Mutating an antibody Fv against the putative toxin Y4kP

The target, the bacterial putative toxin Y4kP: MSRKRIRWTLRALRRLDEIGAYIEKDDPDAAARVVARIGTAVDALAEYPASGRPGRIKSTRELVLADIPYIIPYRISRDVEILTVMHAHQQWPQVL

The starting heavy and light variable domains: VH: QVQLVQSGAEVKKPGASVKVSCKAFGYTSTRDDMHWVRQAPGQGLEWVGWIYFPLSSTNYAQKFQGRVTMTRDTSISTAYMELSRLRSDDTAVYYCARFRLSSGALDIWGQGTMVTVSS VL: DIQMTQSPSSVSASVGDRVTIACRASESIGDGLNWYQQRPGKAPQLLIYAASSLESGVPSRFSGSGSGTDFTLTINSLQPEDFATYYCQQTYDLDSTFGGGTKLEIK

In silico complex, binder last:
């Protein structure tokens, strides 16, 4: 079994930081839990890179979280590249 | 004012380990990155690795994989880098540097910690 | 790993001169390129981020340009305090890498 390396893009880390900062204003413990939950979901892609659905943007996939309203667009190559973190109601970018 | 203050110089023998600390002053964010960069005498800058504080995720340059560990203690705003199985070509000044996500750059640097490895 | 190649490795110039330092990436890094100045015995200091954005407090005689694989740092009208070593760094890939450095010496 070959595990892929997870590679966070700067855009994705900025989005995760924005999400954490937003929630932290009201509930620091919830902010930590949401960030950790996203991190855990992403880590699972190392073993199961194709577990997300085909993405809206060509050559991408999307990890959809069932319990919190976030979608994680990513790309599979030599590594699993985390492209961004989207809120489920957020307008989708044209290019990733 | 934001400042990173590192632990003092270390002299080590080959095969030993060293743990350098980097204490942050003037900010309390637990969601920033800390990068570590070294510079051998008379040489250029070499990236060692980083720790992303919110996930405690680490990423190390290939040549250090298996020999370096980066950690943090949020209660005292301190990051650590530990390098094991030291050899003479690990002699260098080791810097911690804050990664500013908005710019994608290392905007605040510690003063550096000289680590000398000699027999 | 993305390799960063700086040229020249050293340059001699006089106060008032214009100097250009080049940095080339082994693959496209968009605008994920930073420039640092290091004076002898001191920690590096950020000059330019995102290829062309001037860090707060850095004199306007410093400028950066480029995207993709080819980048330049330009210093217009050199001052005595500008004689230092300059490094580029890519942070497009968070497995970051630095260029080999360019030592700027007084002629």
């Amino acid at each position: 079994m070959s595990r892929k390396r997870i590679r966070w893009t700067l855009r994705a880390l900025r989005r995760l930081d924005e999400i954490g900062a937003y929630i932290e204003k009201d509930d620091p413990d919830a902010a930590a839990r949401v960030v950790a939950r996203i991190g855990t979901a992403v880590d699972a892609l190392a073993e199961y890179p194709a577990s997300g659905r085909p993405g809206r943007i060509k050559s991408t996939r999307e990890l959809v979280l069932a319990d919190i309203p976030y979608i994680i667009p990513y790309r599979i190559s030599r590594d699993v590249e985390i492209l961004t973190v989207m809120h489920a109601h957020q307008q989708w970018p044209q290019v990733l | 004012q934001v400042q990173l203050v590192q632990s003092g110089a270390e002299v080590k023998k080959p095969g030993a380990s060293v743990k350098v600390s980097c204490k942050a002053f003037g900010y309390t964010s637990t969601r920033d990155d800390m990068h570590w960069v070294r510079q051998a005498p008379g040489q250029g800058l070499e990236w060692v690795g980083w720790i992303y504080f919110p996930l405690s995720s680490t990423n190390y340059a290939q040549k250090f994989q298996g020999r370096v560990t980066m950690t943090r203690d949020t209660s005292i705003s301190t990051a650590y880098m530990e390098l094991s199985r030291l050899r003479s070509d690990d002699t260098a000044v080791y810097y911690c540097a804050r990664f500013r996500l908005s710019s994608g750059a290392l905007d605040i640097w510690g003063q550096g910690t000289m680590v000398t490895v000699s027999s | 790993d993305i390799q960063m190649t700086q040229s020249p490795s050293s340059v001699s110039a006089s106060v008032g001169d214009r100097v250009t330092i080049a940095c080339r990436a082994s693959e496209s890094i968009g605008d994920g390129l930073n420039w640092y100045q290091q004076r002898p015995g001191k920690a590096p200091q950020l000059l330019i981020y995102a290829a062309s954005s001037l860090e707060s407090g850095v004199p306007s005689r410093f400028s950066g340009s480029g995207s993709g694989t080819d980048f330049t740092l330009t210093i217009n009208s050199l001052q005595p305090e500008d004689f230092a070593t300059y490094y580029c760094q890519q942070t497009y890939d968070l497995d970051s890498t630095f260029g080999g450095g360019t030592k700027l010496e007084i002629k």

The site centred on a target helix bearing hydrophobic L10, L13 and L16 alongside charged R14, D17 and E24. Heavy W50, Y52 and L101 and light L94 surrounded target L13, while heavy R31 paired with the acidic residues. Nearby, light D93 and D95 formed salt bridges with target R7 and R5, respectively. Numbering runs sequentially along each chain, with no antibody scheme applied.

All structures and outcomes here were computed by a model, and none was measured. Each step applied mutations to the current lead, which at first was the starting design.

The first step, heavy Y52→R + light D95→Y, was predicted to leave the antibody far less able to bind. Heavy Y52 had rested against target L13 and L16, and light D95 had paired with target R5. The variant could not be placed reliably. Putting a charge beside leucines while removing a salt bridge offered a plausible explanation, and the starting design was kept.

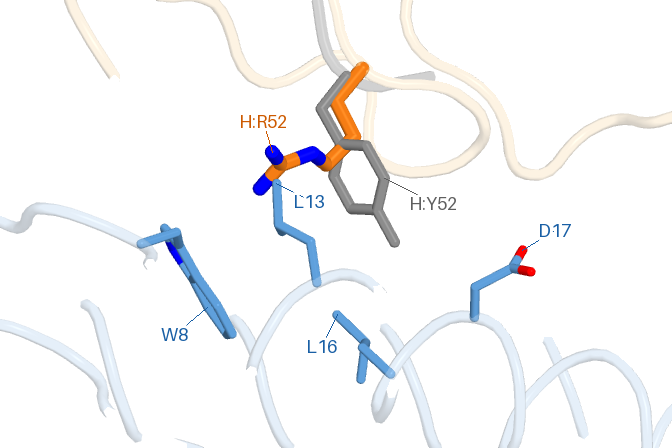
Heavy Y52→R is laid onto the earlier pose near target W8, L13, L16 and D17, with the old side chain gray, the new one orange and target residues blue. These views use one predicted model apiece and draw its polar contacts as dashes; the text follows the consensus of the predictions, so the two can differ.

For heavy F99→A + heavy S103→T, the computed effect on binding was unfavorable. Heavy F99 had covered target L10, whereas heavy S103 only grazed target R14. No dependable structure emerged. Alanine may have been too short to cover the leucine, though the threonine could also have contributed. Neither was kept.

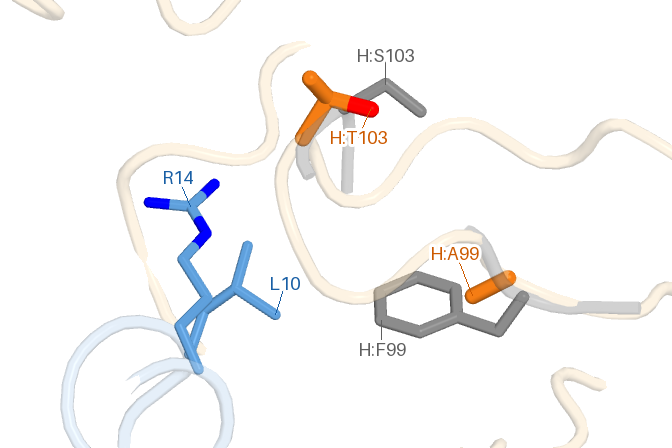
Heavy F99→A and heavy S103→T are shown with target L10 and R14.

Heavy N59→Y + heavy L101→Q gave a large predicted loss of affinity and was dropped. Heavy N59 had only brushed target R5, but heavy L101 had lain against target L13 and D17 and made a backbone hydrogen bond to R14. The new arrangement was uncertain. Polar glutamine may have suited that packing poorly, or the tyrosine may have lacked room.

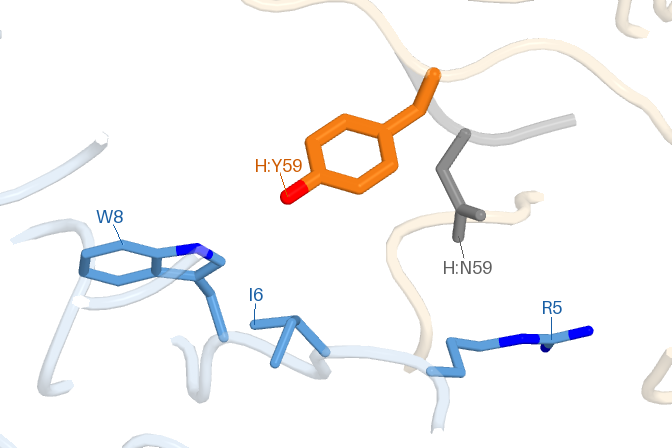
Heavy N59→Y is shown beside target R5, I6 and W8.

When heavy L55→W + light L94→K was applied, modelled binding fell sharply. Heavy L55 had nestled among target W8, L16, V35 and G39, and light L94 had touched target L13. With no trustworthy placement, the cause could only be inferred: tryptophan may have crowded its niche, and lysine brought positive charge to a hydrophobic contact. The current lead stood.

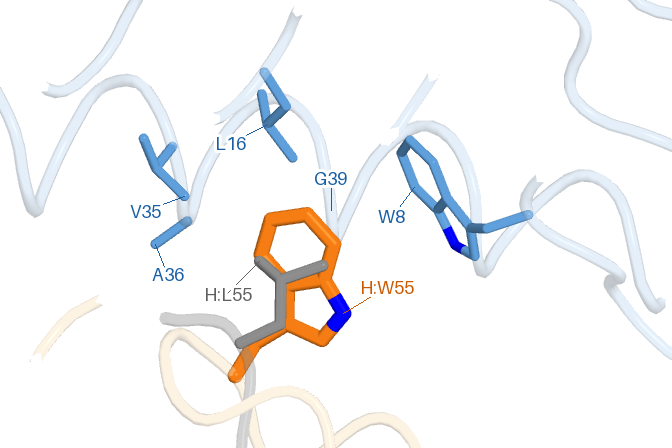
Heavy L55→W is shown among target W8, L16, V35, A36 and G39.

With heavy R31→T + heavy Y52→L, binding was expected to drop far below that of the current lead. Heavy R31 had formed salt bridges with target D17 and E24, hydrogen-bonded to the D17 backbone and lain across G20 and A21. Threonine had neither that reach nor that charge, and leucine may have covered target L13 and L16 less well than tyrosine. The model settled on no clear complex, and the pair was discarded.

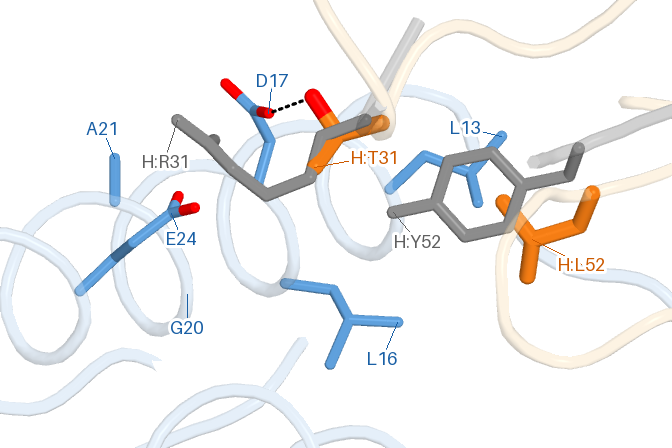
Heavy R31→T and heavy Y52→L are shown with target L13, L16, D17, G20, A21 and E24.

Heavy D33→R + heavy L101→A was classed by the prediction as strongly affinity-reducing and was set aside. Heavy D33 had scarcely reached target L13, and the variant's own contacts could not be established. Alanine presumably gave up the packing of heavy L101 on target L13 and D17, although a long, charged arginine near L13 could have been just as harmful.

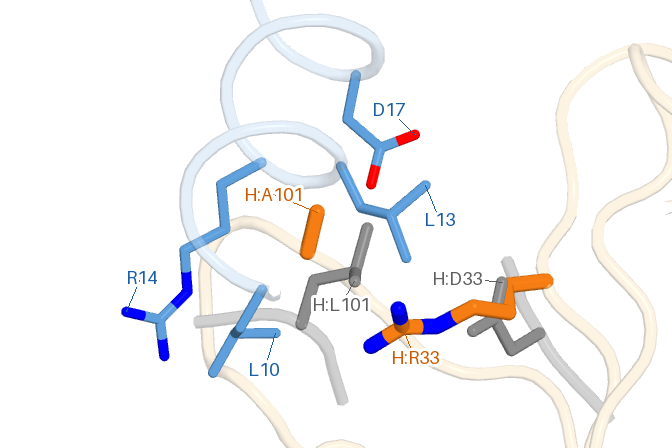
Heavy D33→R and heavy L101→A are shown with target L10, L13, R14 and D17.

The heavy D33→W + heavy S102→T variant was predicted to be less able to bind. The tryptophan reached target L10 and L13, but the threonine lost the backbone hydrogen bond that serine had made to target R14. The antibody also shifted, separating heavy Y52 from target L16, heavy L55 from target G39 and light L94 from target L13. New packing apparently failed to repay these losses, and the starting design remained the current lead.

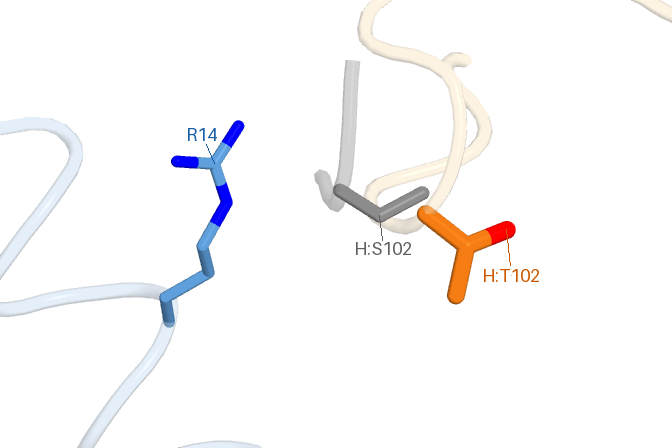
Heavy S102→T is shown beside target R14.

For light D31→N + light L94→F, the computed effect on binding was strongly favorable. Light position 31 made no lasting contact before or after. Where leucine had touched target L13, phenylalanine lay against target R7, W8, T9 and E81, a largely strand surface that may have suited a flat ring. Heavy H35 and W50 gained contact with target L10, and heavy F99 with target R14, while heavy L55 left target L16. The contacts pointed to the phenylalanine, but its effect was not isolated. Both mutations entered the current lead.

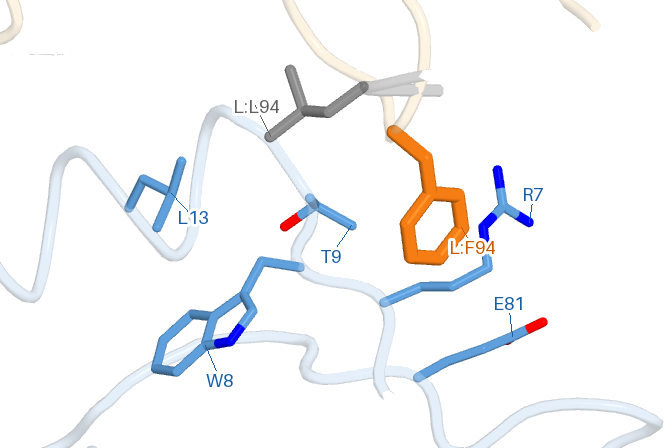
Light L94→F is shown with target R7, W8, T9, L13 and E81.

Heavy R31→K + heavy S102→Y brought a large predicted loss of affinity and was rejected. The arginine had bridged target D17 and E24, and the serine had made its backbone bond to target R14. No reliable binding mode was found. Lysine kept the charge but may have missed arginine's broad hydrogen-bonding group, or tyrosine may have been too bulky.

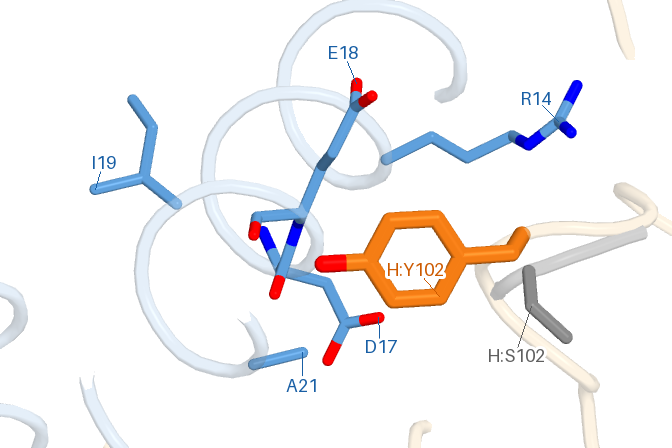
Heavy S102→Y is laid onto the earlier pose near target R14, D17, E18 and A21.

When heavy S102→W + light S96→D was applied, modelled binding went down steeply. Tryptophan kept the backbone bond to target R14, packed against R14 and E18, and hydrogen-bonded to D17. However, light position 96 lost its faint touch on target L10, heavy H35 and W50 also left that leucine, and heavy W50 left target W8. Heavy L55 and Y60 gained contacts with target L16 and R5, respectively. An aspartate near the hydrophobic patch may have outweighed these gains, and the current lead was unchanged.

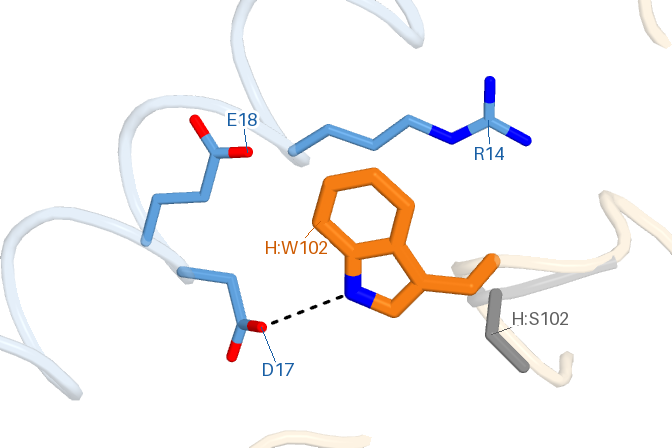
Heavy S102→W is shown with target R14, D17 and E18, with the old binder laid onto the new pose.

With heavy R31→W + heavy S102→Q, binding was expected to decrease greatly relative to the current lead. The variant's position on the target stayed unresolved. Neutral tryptophan could not replace the salt bridges to target D17 and E24, and glutamine may have disturbed the loop beside target R14. Neither was carried forward.

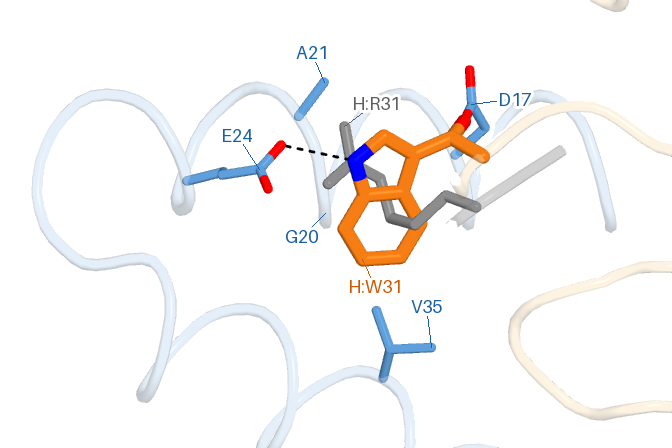
Heavy R31→W is shown near target D17, G20, A21 and E24.

Heavy R31→Y + heavy L55→I was predicted to be strongly affinity-reducing and was discarded. Tyrosine rested on target D17 and G20, without the salt bridges. Isoleucine kept leucine's contacts with target V35 and G39 and added W8. Elsewhere, heavy H35 and W50 lost target L10, and heavy F99 lost target R14. Missing charge pairing seemed a likely cause, though the branched isoleucine could also have altered the fit.

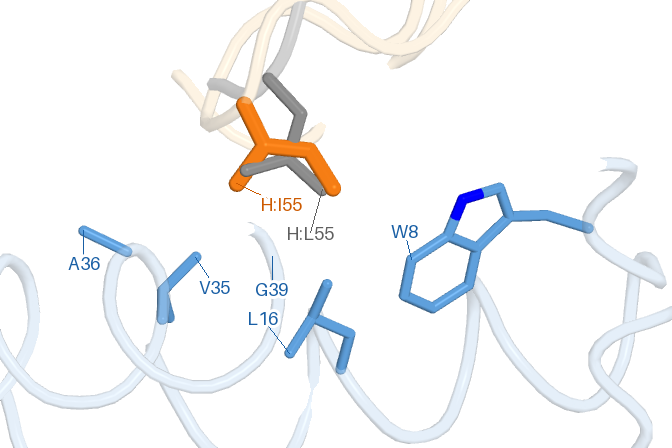
Heavy L55→I is shown among target W8, L16, V35, A36 and G39.

Heavy L101→Y + light F94→Y was predicted to leave the antibody much less able to bind. Heavy Y101 kept the contacts with target L13, R14 and D17, while light Y94 kept those of phenylalanine and added a hydrogen bond to target E81. The contacts did not explain this result. The current lead was retained.

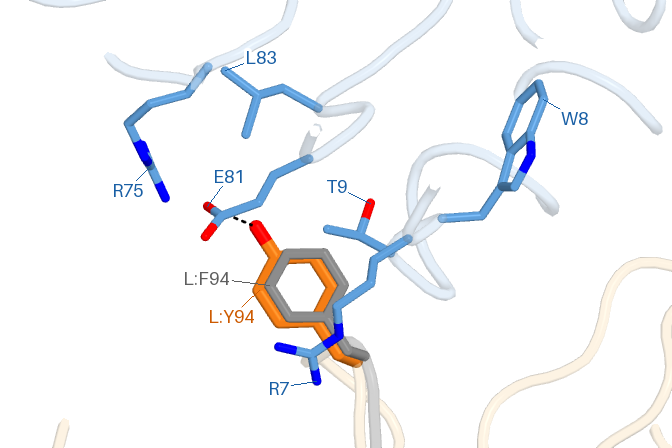
Light F94→Y is shown with target R7, W8, T9 and E81.

For heavy G104→L + light F94→T, the computed effect on binding was favorable. Glycine had hardly met target R14, whereas leucine packed against target L10, R11 and R14, plausibly using the arginines' hydrocarbon stems as a nonpolar surface. Threonine held target R7, W8 and T9 but gave up E81. Heavy Y60 gained a backbone hydrogen bond to target R7, while target R14 lost its backbone bonds with heavy L101 and S102 and its contact with heavy F99. This variant became the current lead.

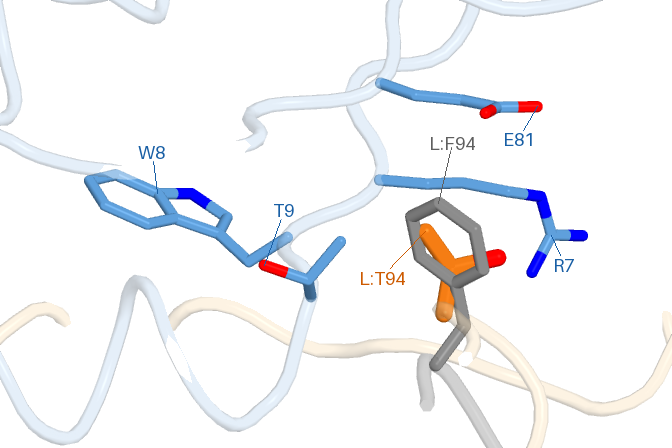
Light F94→T is shown with target R7, W8, T9 and E81.

Light S53→N + light T94→F gave essentially no change in predicted affinity and was not adopted. Light position 53 had no persistent contact in either form. Phenylalanine regained target E81, while the bond from heavy Y60 to target R7 disappeared. Threonine and phenylalanine thus seemed about interchangeable here, suggesting that the preceding gain came mainly from heavy L104.

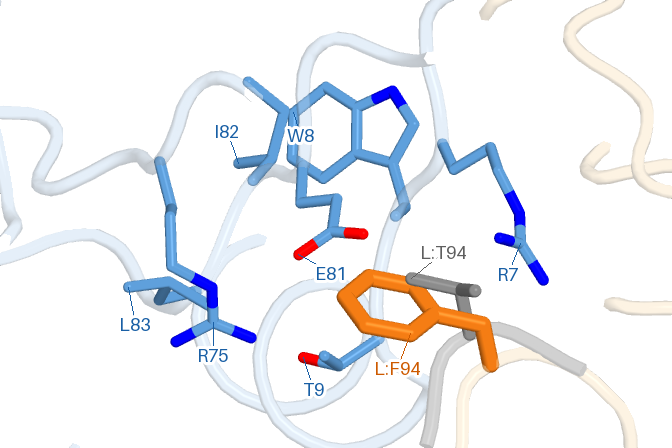
Light T94→F is shown with target R7, W8, T9 and E81.

The best design overall carried heavy G104→L + light D31→N + light L94→T. It was predicted to bind far better than the start, with a confidently modelled interface.

Its sequence: VH: QVQLVQSGAEVKKPGASVKVSCKAFGYTSTRDDMHWVRQAPGQGLEWVGWIYFPLSSTNYAQKFQGRVTMTRDTSISTAYMELSRLRSDDTAVYYCARFRLSSLALDIWGQGTMVTVSS VL: DIQMTQSPSSVSASVGDRVTIACRASESIGNGLNWYQQRPGKAPQLLIYAASSLESGVPSRFSGSGSGTDFTLTINSLQPEDFATYYCQQTYDTDSTFGGGTKLEIK

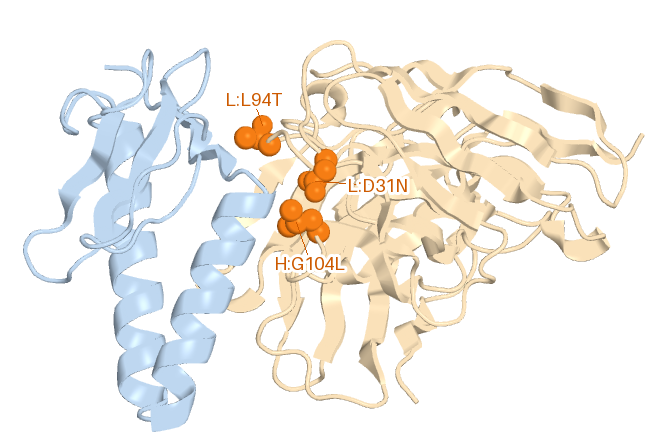
The final complex is shown with the target pale blue, the binder pale orange and side chains that differ from the start as orange spheres.

The predictions favored hydrophobic cover over target L10, L13 and L16, supplied by aromatic heavy W50, Y52 and F99 and by leucines at heavy 55, 101 and 104. They favored complementary charges around that patch, with heavy R31 facing target D17 and E24, and light D95 facing target R7. At light 94, either threonine or phenylalanine suited target R7, W8 and T9.

Because mutations came in pairs, the warnings were less certain for any single position. The predictions disfavored variants that replaced heavy R31, Y52, L55, F99 or L101, enlarged heavy D33 or S102, or introduced charge beside the target's leucines. Extra contacts alone were a poor guide, and the favored designs added packing while keeping both the hydrophobic cover and the salt bridges of heavy R31.